# Designing a minibinder against a phage-related protein

The target is a phage-related protein from the Microgenomates group.

Target sequence: MYKIVYYTSPSGKSPIKEFINRSEARLRRKIVRQIDYLEEFGLTVQNRYLRKLSGTPLWESRILGGDNTRIISVAVIEKTVVVLHIFKKKSNKTPPGDIKISLQRYKGLTKYT

Starting binder: MTPEQLEQLEQAAHDHRFAKLIMMMYMDGVGDRDPEISPEEFASGFASAIRDFRRARRRFLRRAGA

A model of the two together, with the target as the first chain:
């Protein structure tokens, strides 16, 4: 089992929790199911639903269906996966801005380094 | 139970949970078409996920003595 941690900003807010809470029930269920996958199996095997973003430590989860939703996560020490970002994608490529946000959040994780 | 039998039971439980989660991810996509996945690709993947789940569940139940 892996520990799942949601990114929390210095102000104490979690944009991850906020995204999940704002999501309609069907999308929220899909997000929770992907998080359950990460808790059980971690970031170990690339497949249609989970891929490593080249040149970064980041992984992207694809939420199946018409929601165009992606989850960015990273593996850190002590069998911990940090969920860094959730966003809706406007094209078939991960937008550079969402990668930047995720990398900035990753670099701010002093507790797990 | 021998250490080998316990290890086999634990692996079967792991495989069962994995296959269940994959199948449930496909079920979440039913009636909510993903524009990046063809209907044929979705149907094929879902059918495979169902078969994998049934196989993994059967192996787990057999080893758990259920």
């Amino acid at each position: 089992m892996y520990k799942i941690v949601y990114y929390t900003s210095p102000s104490g807010k979690s944009p991850i929790k906020e995204f999940i809470n704002r999501s309609e029930a069907r999308l929220r269920r899909k997000i929770v199911r992907q998080i359950d996958y990460l808790e059980e199996f971690g970031l170990t095997v690339q497949n249609r639903y989970l891929r490593k973003l080249s040149g970064t430590p980041l992984w992207e989860s694809r939420i199946l269906g018409g929601d165009n939703t992606r989850i960015i996560s990273v593996a850190v020490i002590e069998k911990t996966v940090v969920v860094l970002h959730i966003f809706k994608k406007k094209s078939n490529k991960t937008p550079p801005g969402d990668i930047k946000i995720s990398l900035q959040r990753y670099k701010g994780l002093t507790k797990y380094t | 139970m021998t250490p080998e039998q316990l290890e086999q039971l634990e692996q079967a439980a792991h495989d069962h949970r994995f296959a269940k989660l994959i199948m449930m991810m496909y079920m979440d996509g039913v009636g909510d078409r993903d524009p990046e996945i063809s209907p044929e690709e979705f149907a094929s993947g879902f059918a495979s996920a169902i078969r994998d789940f049934r196989r993994a569940r059967r192996r787990f139940l057999r080893r758990a003595g259920a």

All structures and binding outcomes here are predicted by computation, and none is measured.

## Step 1: D28N

D28N, in the binder's first helix, is predicted to be very harmful. D28 forms a salt bridge with target R33 and lies against target K30, whereas the variant cannot be placed reliably. Asparagine has a similar shape but no charge, which suggests that this basic patch needs an acidic partner. The starting design remains the reference, the best design so far.

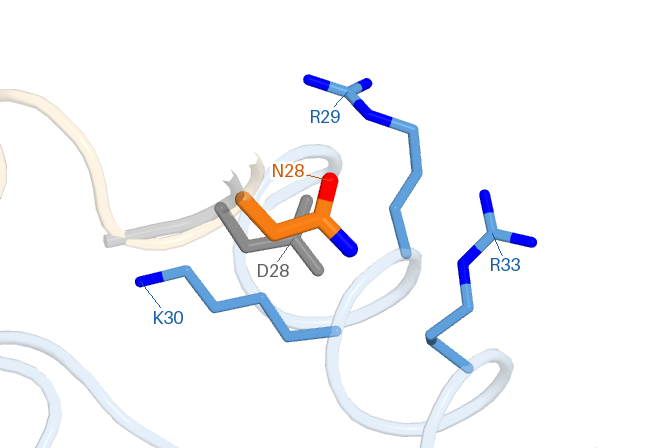
D28N, with the old side chain in gray, the new one in orange, and target R29, K30 and R33 in blue. Dashes in these pictures mark polar contacts in a single prediction; the description keeps to bonds found in a majority of the models.

## Step 2: D32E

In the binder's loop, D32E is predicted to impair binding severely. D32 pairs with target K30, touches G65 and hydrogen-bonds to the backbone of G66. With glutamate, no dependable complex emerges. The charge is unchanged, so the extra methylene probably spoils a close fit against the target backbone.

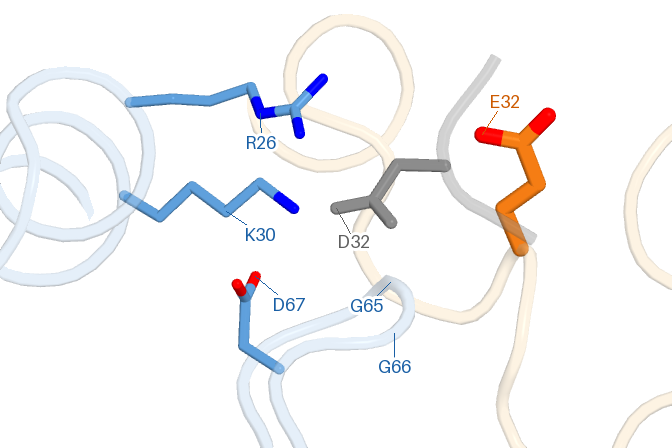
D32E laid onto the earlier pose, near target K30, G65 and G66.

## Step 3: L21P

The L21P variant is expected to be a far weaker binder. L21 rests against target F41 from within the first helix, and with proline the binding mode becomes uncertain. Proline lacks the amide hydrogen that a helix relies on, so it may distort the helix as well as remove a contact.

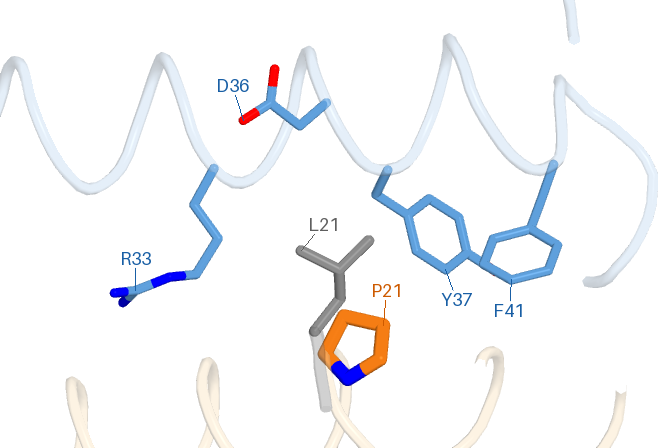
L21P beside target Y37 and F41.

## Step 4: F18D+L21R

F18D+L21R is predicted to destabilize the complex greatly. In the reference, F18 covers target Y37 and F41, and L21 adjoins F41. The variant finds no convincing placement. Charged groups are plausibly costly to bury on this aromatic patch, though neither change is tested alone.

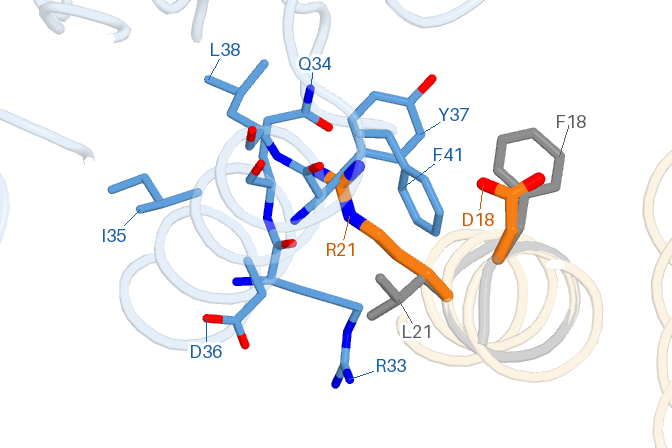
F18D+L21R superimposed on the earlier pose, with target Y37 and F41.

## Step 5: R17K+L21E+M24E+D34Y

Predicted binding is much weaker with R17K+L21E+M24E+D34Y. Binder R17 and D34 originally form salt bridges with target E40 and R62, while L21 and M24 lean on target F41 and R33. No trustworthy arrangement survives. Lost charge pairing in the loop and lost nonpolar packing along the helix could both contribute.

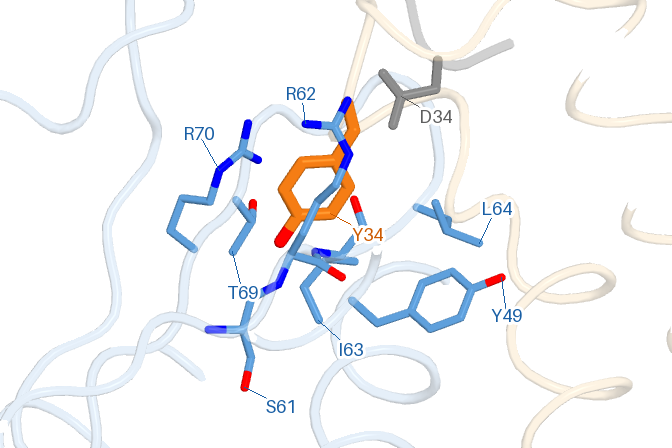
D34Y laid onto the earlier pose, near target R62 and L64.

## Step 6: Y26F

Y26F, in the first helix, is predicted to be harmless, with no clear gain. Phenylalanine gives up the hydrogen bond to target Y49 but still sits against Y49 and L64. The hydroxyl therefore appears dispensable. The reference keeps Y26.

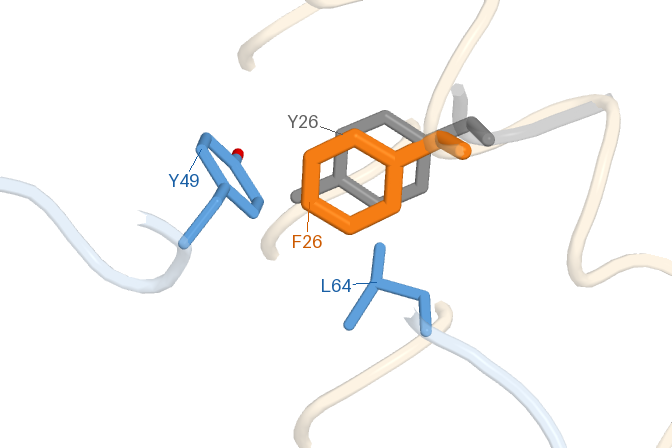
Y26F with target Y49 and L64.

## Step 7: F18H

F18H is predicted to improve binding. Histidine preserves the first helix's contact with target Y37 and F41 and adds a hydrogen bond to Y37. A ring with polar nitrogens seems well suited to a tyrosine neighbor. Elsewhere, binder Y26 gains a hydrogen bond to target R48, and binder I37 meets target R62. This variant becomes the reference.

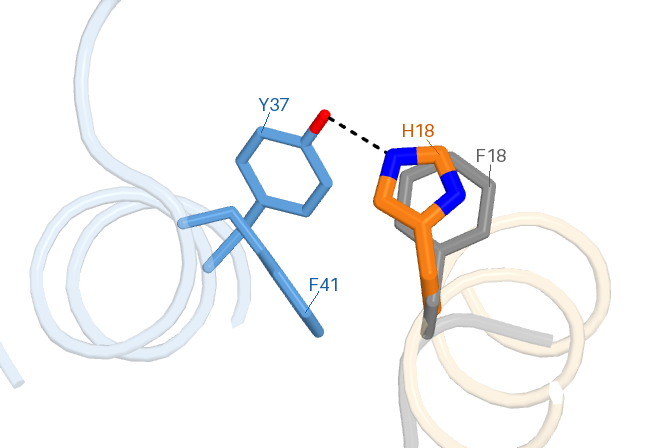
F18H with target Y37 and F41.

## Step 8: I22H+M24W+D32W+I37M

Together, I22H+M24W+D32W+I37M are predicted to be very harmful. In the reference, I22 touches target Y37 and Y49, M24 touches target R33, and I37 touches target R62. The variant cannot be positioned with confidence. Tryptophan cannot reproduce D32's salt bridge to target K30, making it a likely culprit, but the other changes may share the blame.

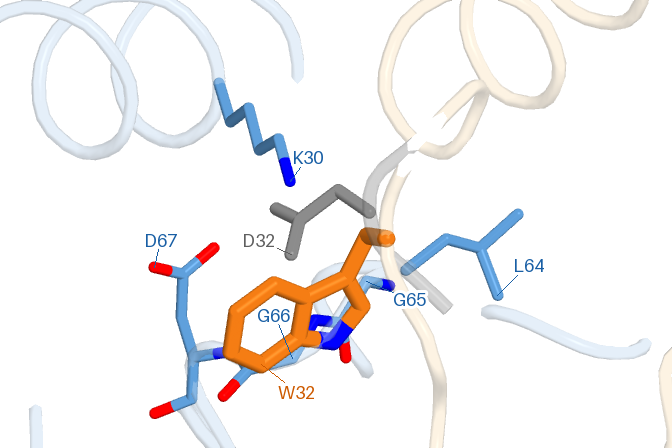
D32W overlaid on the earlier pose, near target K30, G65 and G66.

## Step 9: M25I+Y26L+R33P+I37M

M25I+Y26L+R33P+I37M is predicted to stabilize the complex. On the helix, I25 keeps only target R33 from methionine's wider reach, and L26 retains target Y49 and L64 without the hydrogen bond to R48.

In the loop, R33 of the binder only grazes the target, whereas P33 takes over D32's backbone-to-backbone hydrogen bond with target G66. Binder position 37 shifts from target R62 to L64, and binder E36 trades its salt bridge with R62 for a backbone hydrogen bond. Proline may stiffen the loop usefully, but no change is isolated. All four enter the reference.

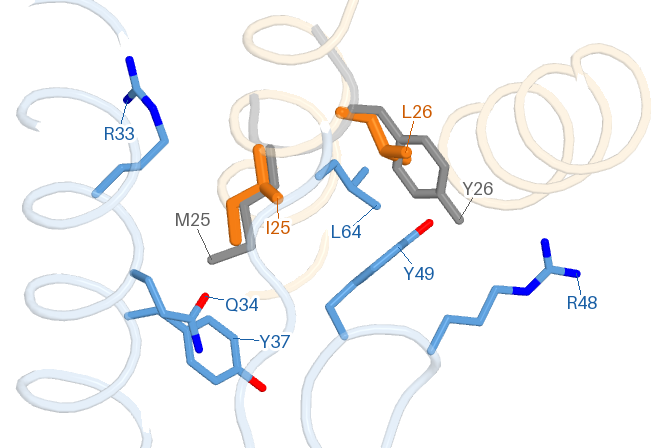
M25I+Y26L with target R33, Y37, Y49 and L64.

## Step 10: H18L

Predicted binding is weaker with H18L. Leucine still contacts target Y37 and F41 but cannot hydrogen-bond to Y37. Binder I22 and M37 also lose contact with target Y49 and L64, respectively. Histidine has now outperformed both phenylalanine and leucine, suggesting that its polar contact matters. H18 stays.

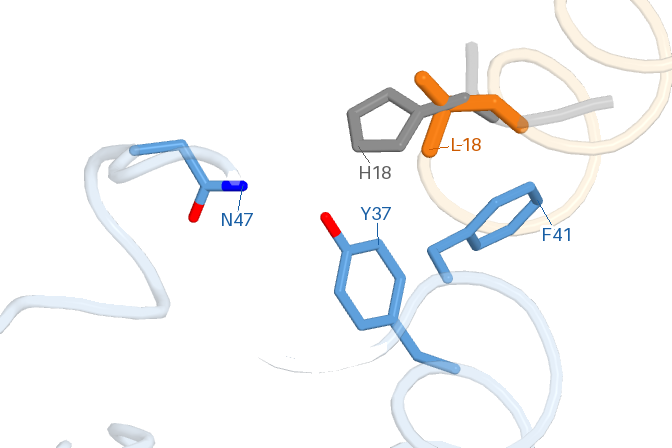
H18L with target Y37, F41 and N47.

## Step 11: L21D+D34S

L21D+D34S is expected to give a much weaker binder. L21 nestles among target R33, Y37 and F41, while D34 engages target R62 and the G65 backbone. The variant has no reliable binding mode. A charge beside the aromatic patch, the missing loop salt bridge, or both could be responsible.

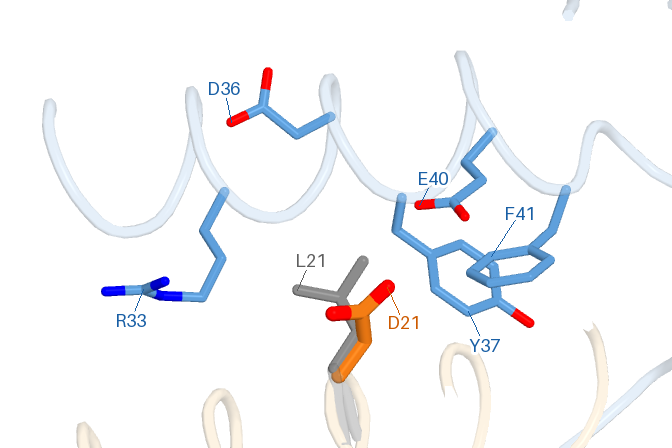
L21D laid onto the earlier pose, near target Y37, E40 and F41.

## Step 12: M24L+D28E+D32E+E36Q

M24L+D28E+D32E+E36Q is predicted to impair binding sharply. On the helix, L24 loses touch with target R33, although E28 keeps its salt bridge there. In the loop, E32 still pairs with target R26 and K30 but leaves G65 and G66. Neutral Q36 forfeits salt bridges to target R70 and K89. These chemically conservative changes appear to loosen the loop's grip, and none is kept.

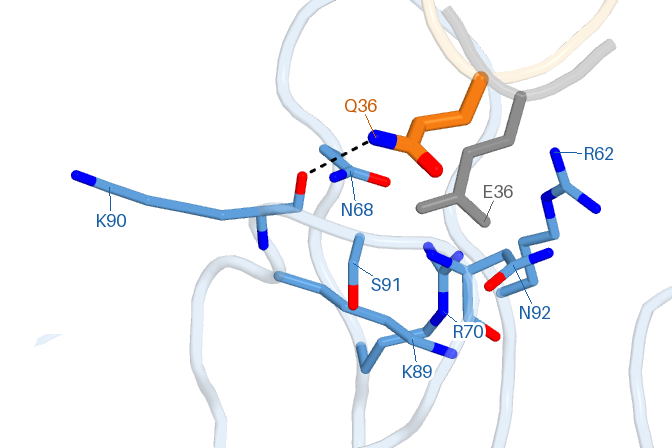
E36Q with target R62, N68, R70, K89 and S91.

## Step 13: G45R

G45R, in the second helix, is predicted to be very helpful. Glycine scarcely reaches target R48 and Y49, and arginine places a positive charge near R48, which should be unfavorable. Binder H18 and I22 gain contacts with target Q46 and N47, while some other contacts disappear. The contacts do not readily explain the gain, though replacing flexible glycine may steady the helix. R45 joins the reference.

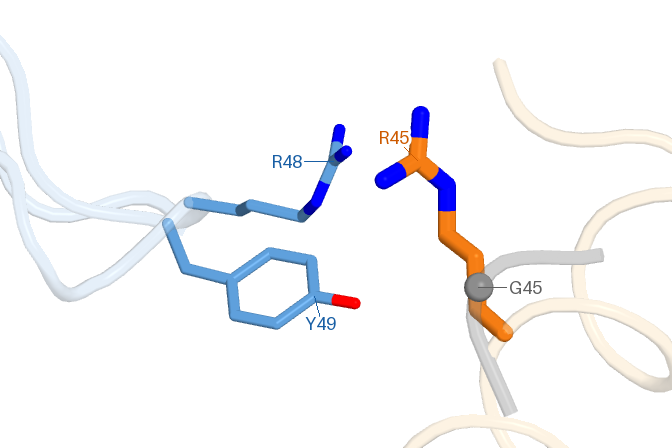
G45R beside target R48 and Y49.

## Step 14: S48E

Predicted binding is essentially unchanged by S48E, also in the second helix. Serine has no lasting target contact, whereas glutamate forms a salt bridge with target R48. The cost of shedding water may offset the attraction. The change is not carried forward.

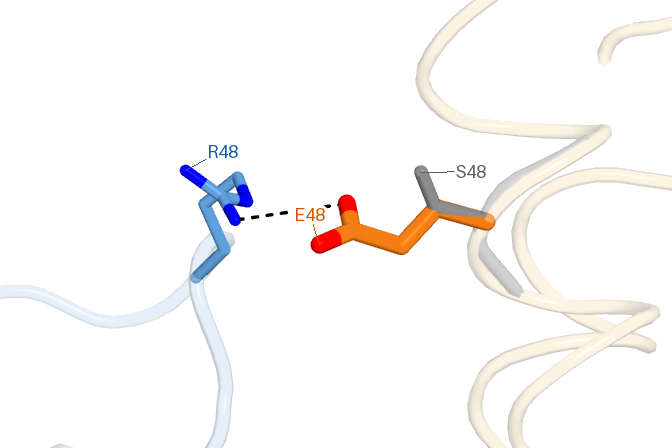
Binder change S48E with target R48.

## Step 15: A66L

A66L, at the binder's C-terminus, is predicted to be harmless but no help. Neither side chain makes steady contact with the target, so the added nonpolar surface presumably has nothing to act on. The reference keeps alanine.

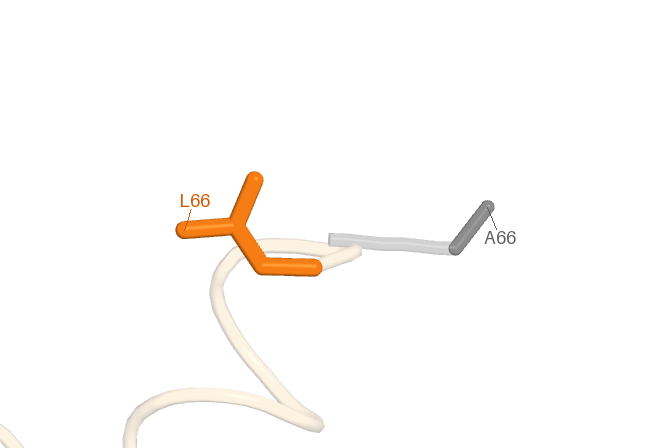
A66L, with the old binder laid onto the new pose and no target residue close enough to draw.

## Step 16: L21S+G29A

L21S+G29A, both in the first helix, is expected to give a stronger binder. Serine only brushes target Y37 and F41, where leucine lies against them. Alanine reaches target L64, which glycine does not, and binder D28 and R45 gain packing against target R29 and R48. Alanine's contact and helix preference may outweigh the loss of leucine, but the two effects cannot be separated. Both changes are kept.

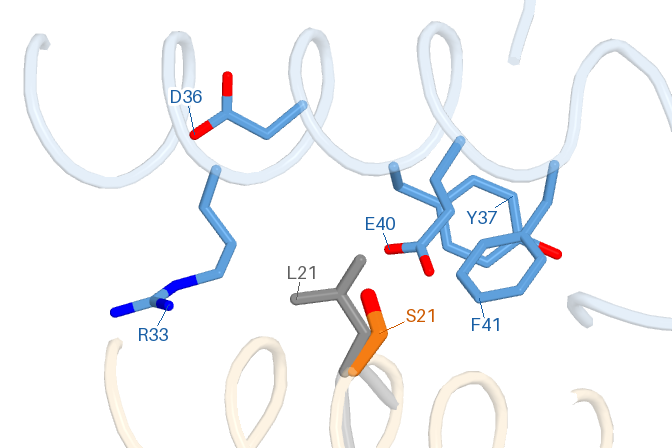
L21S with target R33, Y37 and F41.

## The resulting design

The best design carries F18H+L21S+M25I+Y26L+G29A+R33P+I37M+G45R. Its interface is modelled with confidence, and its predicted binding is far stronger than that of the starting design.

Final binder: MTPEQLEQLEQAAHDHRHAKSIMMILMDAVGDPDPEMSPEEFASRFASAIRDFRRARRRFLRRAGA

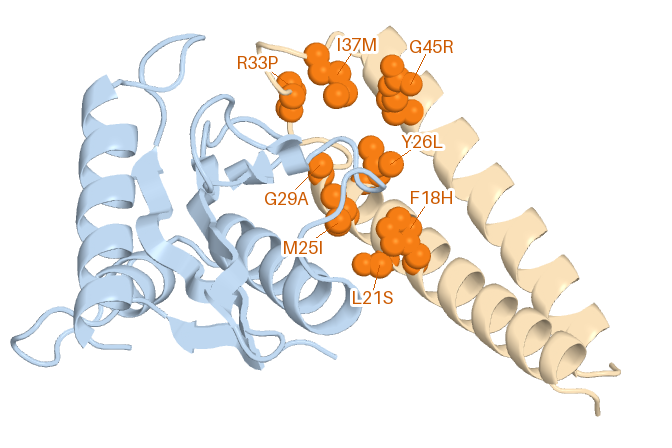
The final complex, with the target in pale blue, the binder in pale orange, and changed side chains as orange spheres.

## What this target wants from a binder

Along the first helix, the predictions favor histidine at 18, which both packs against and hydrogen-bonds to target Y37. Nonpolar side chains at 24 and 25 meet target R33, and those at 26 and 29 meet target L64. Binder H14 rests on target F41, R17 pairs with target E40, and position 28 appears to need a negative charge facing target R29 and R33.

In the loop, the favored design keeps a short aspartate at 32 for target R26, K30 and G66, followed by proline. Acids at 34 and 36 pair with target R62 and R70. In the second helix, arginine is strongly favored over glycine at 45, for uncertain reasons.

The predictions argue against neutralizing D28, lengthening D32, or placing proline at 21. Charged residues at 21 appear only in combinations predicted to be very harmful, although serine is accepted there alongside A29.